The target was the bacteriophage HK97-gp10 tail component from Actinomadura madurae.

Target sequence: MPAGIDRPFRTVRVHVQTKHAATDRTGPEVAADALQNWYDNRVRRGARVTPVGVGERGYGVTDKATYVVIVARVEVFDVHAKFRVSNAVVDVSARTHDQPGVEERAQVDGLAKRVAARLNSFG

Starting binder sequence: MIEIEVTALDDPETSPPRYEREDGFIVVTQRRPGFRVRLRRAADDDDTPLRDGLRDLIDDSELIALRR

All structures and binding effects here were computed rather than measured, and may be mistaken.

The first step made four mutations in the binder: Ile4→Ala, Ala8→Lys, Asp47→Trp and Leu66→Phe. Ile4 and Ala8, in the first strand, had backbone hydrogen bonds to target Val14 and Arg10. In the loops, Asp47 hydrogen-bonded to target Thr18 and Leu66 grazed Phe9. With these applied, predicted binding was greatly reduced, and the starting design stayed the template. No reliable pose emerged. Placing lysine beside the positive target Arg10 may have hurt, but no mutation could be singled out.

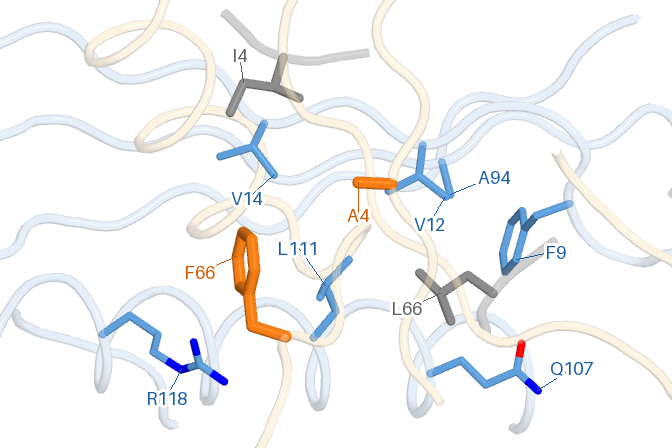
Leu66→Phe and Ile4→Ala near target Phe9, Val12 and Val14, with old side chains gray, new ones orange and target residues blue. Each close-up shows one of several predicted models, with close polar atoms joined by dashes; only those that persist from model to model count as bonds in the text.

The next step was Asp56→Arg, at a helix position that lightly touched target Arg118. Here the mutation kept predicted binding about steady, and it was not adopted. The new arginine sat near the like charge of Arg118, apparently at little cost, perhaps because both flexible side chains could turn toward solvent.

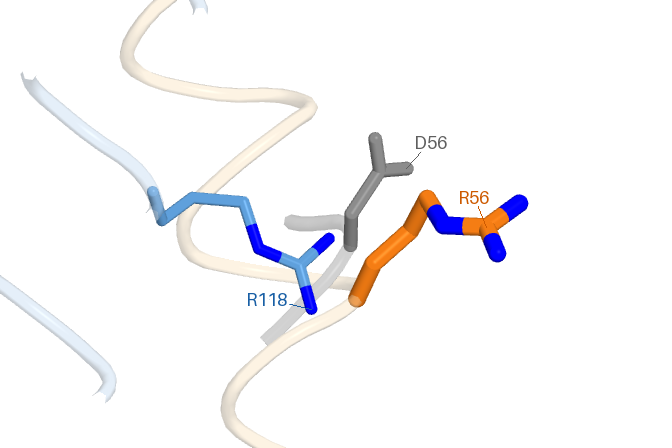
Asp56→Arg beside target Arg118.

Leu9→Phe changed a loop residue in marginal contact with target Arg10. Predicted affinity was diminished versus the template, which was retained. The ring only brushed target Arg10 and Thr11, and the pose shifted: binder Ile2 exchanged its backbone pairing with target Val16 for Thr18, and binder Glu3 stopped packing on Arg13. The added bulk may have disturbed the strand's alignment.

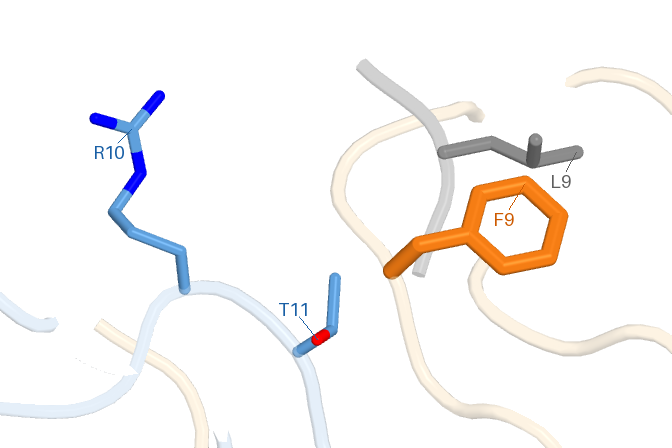
Leu9→Phe beside target Arg10 and Thr11.

Glu5→Asp shortened a strand residue that packed on target Thr11 and formed a salt bridge with Arg13. The binding outlook was likely very negative, and the mutation was dropped. The complex could no longer be modelled with confidence. Aspartate kept the charge, so its shorter reach or poorer suitability for strands was the probable cause.

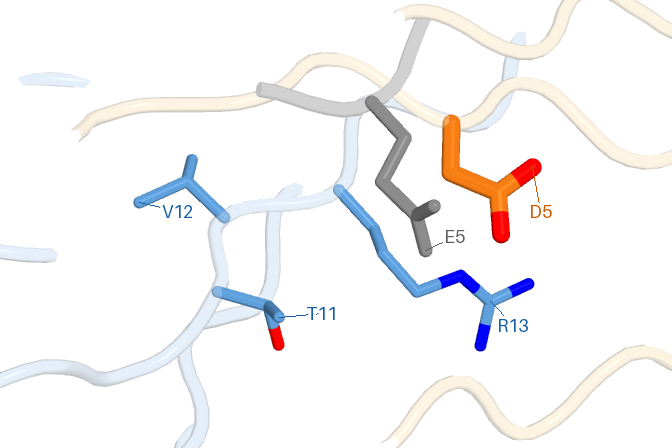
Glu5→Asp beside target Thr11, Val12 and Arg13.

Asp10→Glu, Leu54→Ile, Leu57→Phe and Leu66→Ile came together. Asp10 had a salt bridge to target Arg10, and Leu66 grazed Phe9. In the helix, Leu54 skimmed target Val14, Val16 and Phe122, while Leu57 packed on Val115 and Arg118. The variant was expected to bind far more weakly than the template and was discarded. It had no dependable pose; branching at 54 and a ring at 57 may have spoiled the helix's fit.

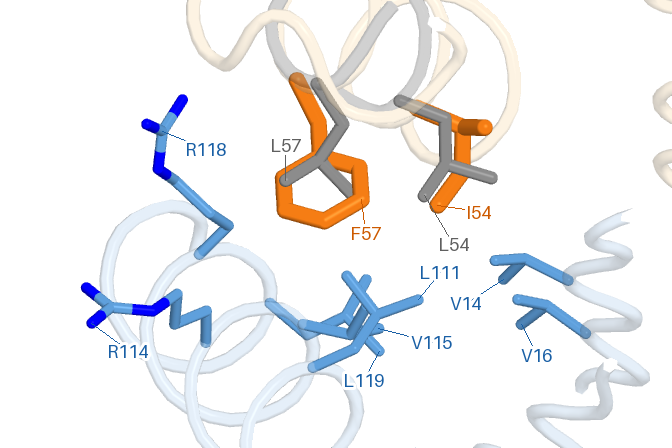
Leu57→Phe and Leu54→Ile near target Val14, Val16, Val115 and Arg118.

The following step combined Ile2→Ser, Glu3→Asn, Leu50→Val and Arg68→Lys. Ile2 paired by its backbone with target Val16, Glu3 packed on His15 and salt-bridged Arg13, and Leu50 rested on Val16 and Phe122. Arg68 had no lasting contact. Recognition of the target was predicted to deteriorate sharply, so the template stood. No convincing complex formed, plausibly because a charge pair and hydrophobic bulk were removed together.

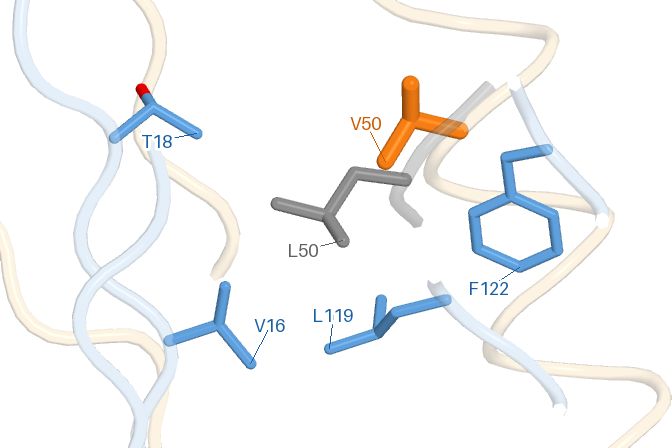
Leu50→Val near target Val16, Thr18, Leu119 and Phe122.

Ile64→Leu, Leu66→Ala and Arg68→Lys altered the end of the helix and the tail. Of the old residues, only Leu66 made a consistent, if faint, contact, with target Phe9. With these applied, binding was presumably enhanced, and the variant became the template. Leu64 packed on target Phe9, Val12, Gln107 and Leu111, Lys68 lay against Asp6, and Ala66 still grazed Phe9. Binder Asp56 gained a salt bridge to target Arg118, while binder Leu63 left Leu111. Leucine suits helices better than isoleucine and may have reached this largely hydrophobic patch more easily, though its contribution was not isolated.

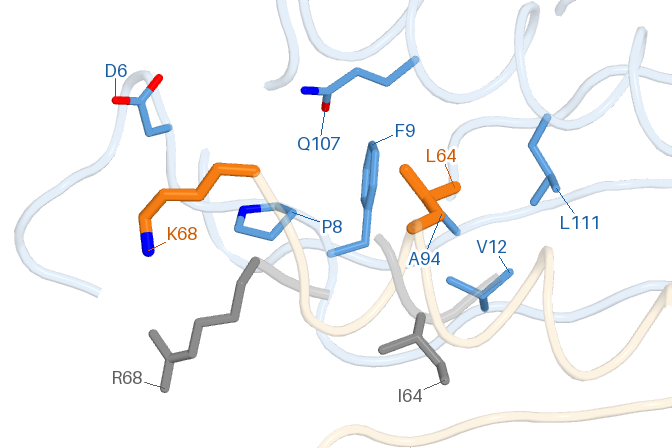
Ile64→Leu and Arg68→Lys near target Asp6, Phe9, Val12, Gln107 and Leu111.

Next came Ile4→Ser, Glu5→Phe, Asp45→Thr and Asp47→Ala. Ile4 paired with target Val14, Glu5 packed on Thr11 and Arg13, and both loop aspartates just reached Thr18. Here the mutations lowered predicted binding steeply and were set aside. The binder's placement became uncertain, perhaps because the strand lost both a hydrophobic residue and an acid facing target Arg13.

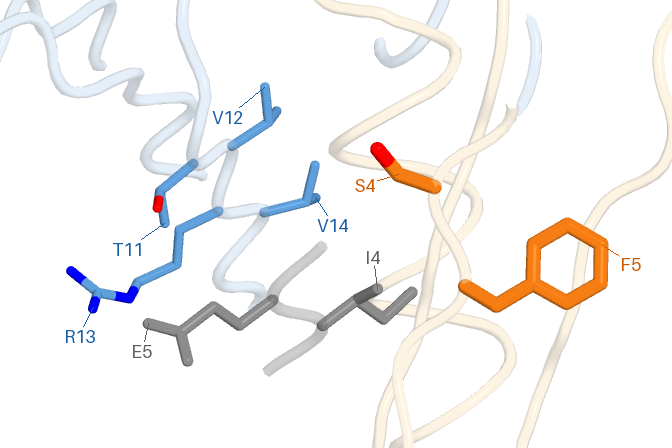
Ile4→Ser and Glu5→Phe near target Thr11, Val12, Arg13 and Val14.

Ile4→Phe, Glu5→Asp and Val6→Tyr changed three consecutive strand residues. Ile4 and Val6 had backbone bonds to target Val14 and Val12, and Glu5 lay on Thr11 and Arg13. Predicted affinity fell far below that of the template, which was kept. No trustworthy pose remained. The rings may have crowded the interface, but Glu5→Asp alone had already given such a loss.

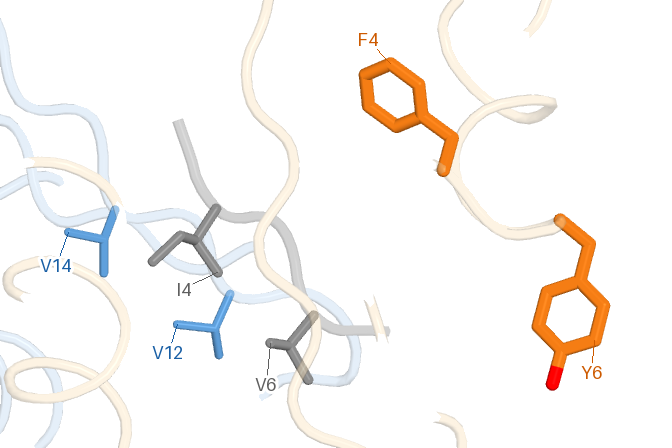
Val6→Tyr and Ile4→Phe near target Val12 and Val14.

Another step joined Ile2→Val, Val6→Thr, Thr7→Tyr and Pro49→Leu. Ile2 and Val6 paired with target Val16 and Val12, Thr7 brushed Arg10 and Thr11, and Pro49, in the helix, brushed Phe122. The binding outlook was likely very poor, and nothing was carried forward. Without a credible pose the cause stayed open, though a polar hydroxyl at 6 may have suited its hydrophobic surroundings badly.

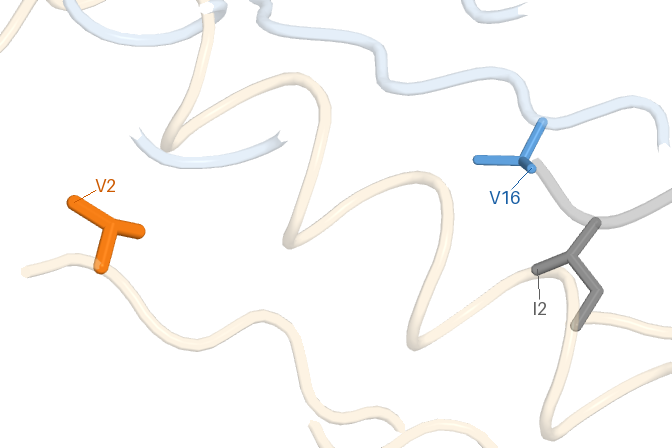
Ile2→Val beside target Val16.

Arg67→Pro replaced a tail residue that grazed target Pro8. This variant was expected to bind more strongly than the template and replaced it. Pro67 had no stable contact, but the pose moved. Binder Ile2 and Leu54 now packed on target Val16 and Val14, and binder Thr7 hydrogen-bonded to Thr11, while the salt bridge from binder Asp56 was lost. The benefit seemed indirect, possibly from stiffening the tail or removing a positive charge near the target's arginines.

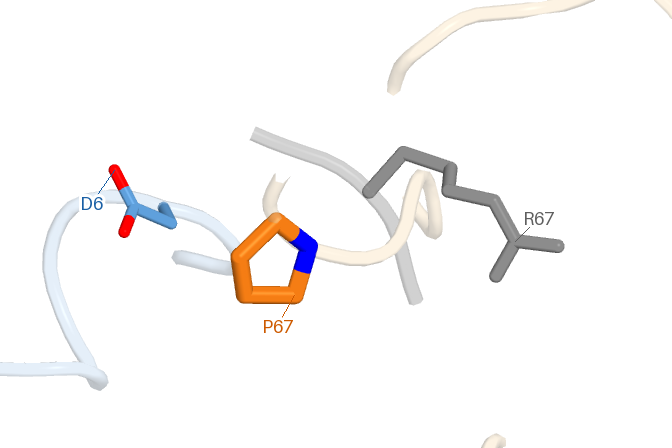
Arg67→Pro near target Asp6.

Lys68→Arg restored the original terminal residue, at a position now without steady contact. Recognition was predicted to deteriorate, so lysine stayed. Arginine found no partner either, and binder Ala8 stopped packing on target Arg10. These contacts did not clearly explain the decline.

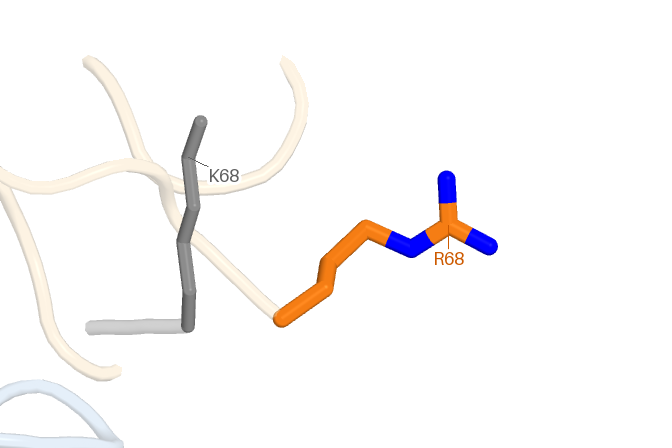
Lys68→Arg, with no target residue close enough to be drawn.

Ser61→Met lengthened a helix residue that packed on target Leu111. With it applied, binding was presumably maintained, and the template was left unchanged. Methionine also reached target Val12, Arg13 and Val14. As the pose shifted, binder Leu64 gained target Gln107 and Leu111, but binder Leu54 lost Val14 and Val115, and binder Thr7 lost its hydrogen bond. Gains and losses may have cancelled.

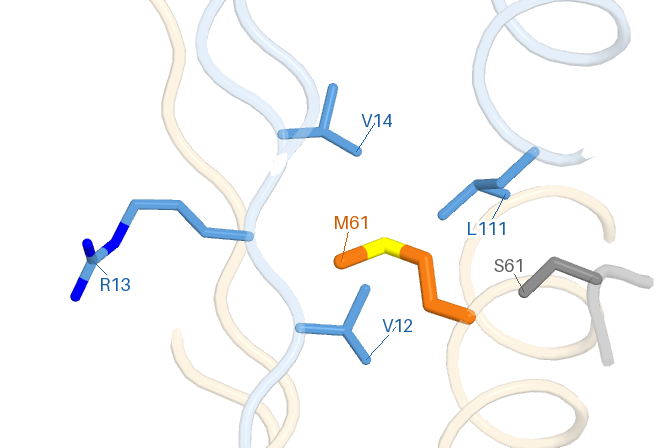
Ser61→Met among target Val12, Arg13, Val14 and Leu111.

Ile2→Ser, Ile4→Gly, Ala8→Ile and Glu62→Asp followed. Ile2, Ile4 and Ala8 paired with target Val16, Val14 and Arg10, while Glu62 in the helix had no persistent contact. Here the mutations cut predicted binding severely and were not kept. No well-defined complex was obtained. Serine and glycine probably left the strand too flexible and poorly packed to hold its backbone pairing.

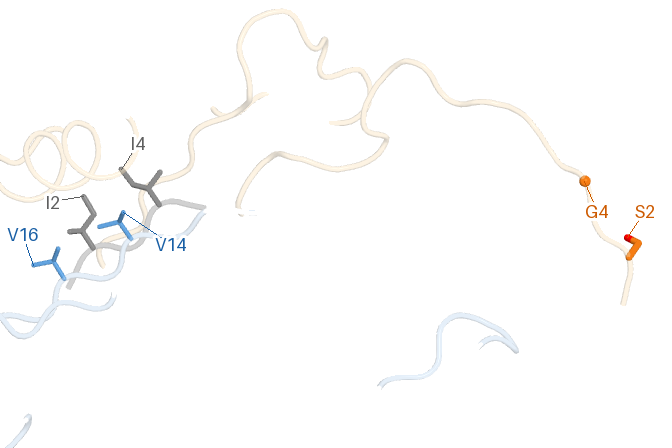
Ile4→Gly and Ile2→Ser near target Val14 and Val16.

Leu54→Met, Leu57→Lys, Ile58→Val and Leu64→Phe reshaped the helix face. Leu54 packed on target Val14 and Val115, Leu57 on Arg114, Val115 and Arg118, Ile58 on Val12 and Val14, and Leu64 on Arg10, Thr11 and Val12. Predicted affinity was greatly diminished, and the template held. The pose was unresolved. Lysine between two target arginines was one suspect, and altered hydrophobic packing another.

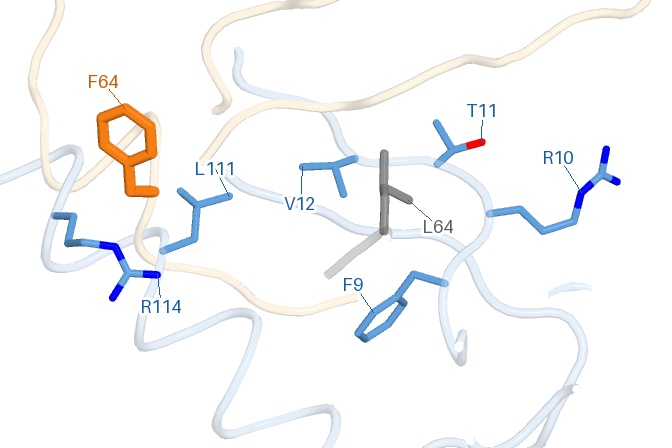
Leu64→Phe near target Phe9, Arg10, Val12 and Leu111.

Leu9→Val, Asp52→Glu, Ser61→Met and Lys68→Arg were then combined. Only Ser61 had a regular contact, with target Leu111. The binding outlook was likely positive, and the variant became the template. Met61 again spanned target Val12, Arg13, Val14 and Leu111. Arg68 now made a backbone bond to target Asp6, packed on Pro8, and formed salt bridges with Asp6 and Glu104. Binder Asp56 regained target Arg118, while Val9 and Glu52 stayed out of contact. Since Met61 alone had been neutral and Arg68 alone unfavorable, the gain probably depended on the combination or on the two noncontacting changes.

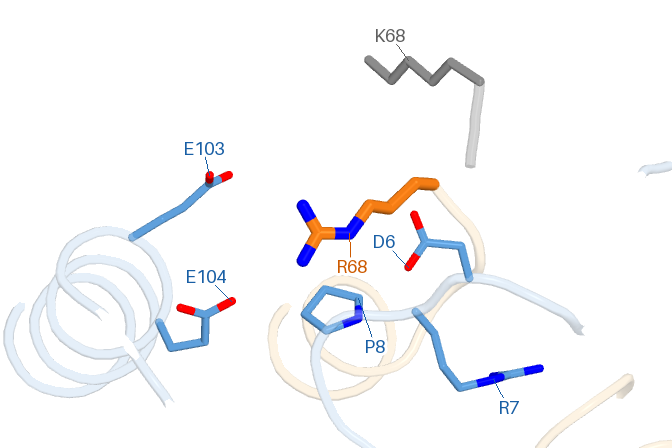
Lys68→Arg near target Asp6, Arg7, Pro8, Glu103 and Glu104.

This design was the best overall, with a confidently modelled interface and far better predicted binding than the start. It carried Leu9→Val, Asp52→Glu, Ser61→Met, Ile64→Leu, Leu66→Ala and Arg67→Pro, with position 68 back at arginine.

Final binder sequence: MIEIEVTAVDDPETSPPRYEREDGFIVVTQRRPGFRVRLRRAADDDDTPLREGLRDLIDDMELLAAPR

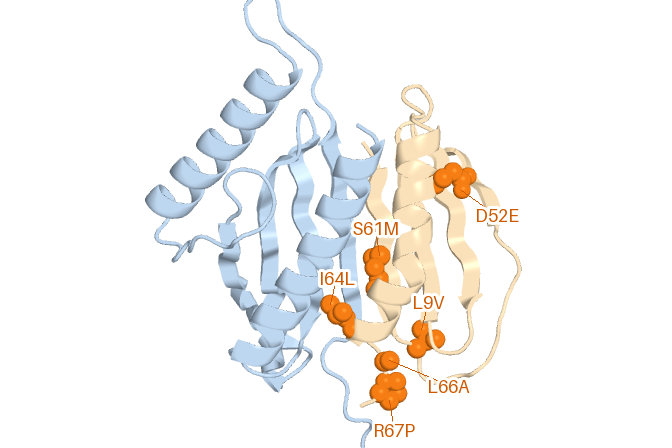
The final complex, with the target pale blue, the binder pale orange and side chains that differ from the start as orange spheres.

The predictions favored a binder strand whose Ile2, Ile4, Val6 and Ala8 paired by backbone with target Val16, Val14, Val12 and Arg10. Alongside it, they favored a helix with aliphatic Leu50, Leu54, Leu57, Met61 and Leu64 covering target Val12, Val14, Val16, Leu111, Val115 and Phe122. Acids bordered this surface: binder Glu3 met target Arg13, Asp10 met Arg10, Asp60 met Arg114, and Asp56 met Arg118, although that last charge appeared dispensable. In the tail, proline at 67 was favored, whereas Arg68 reached target Asp6 and Glu104 only in the final combination.

The clearest things to avoid were aspartate in place of binder Glu5 and phenylalanine at 9. Small, polar or aromatic replacements for the strand's isoleucines and valine, and rings or positive charge on the helix's hydrophobic face, also accompanied large predicted losses, but were tested only in groups.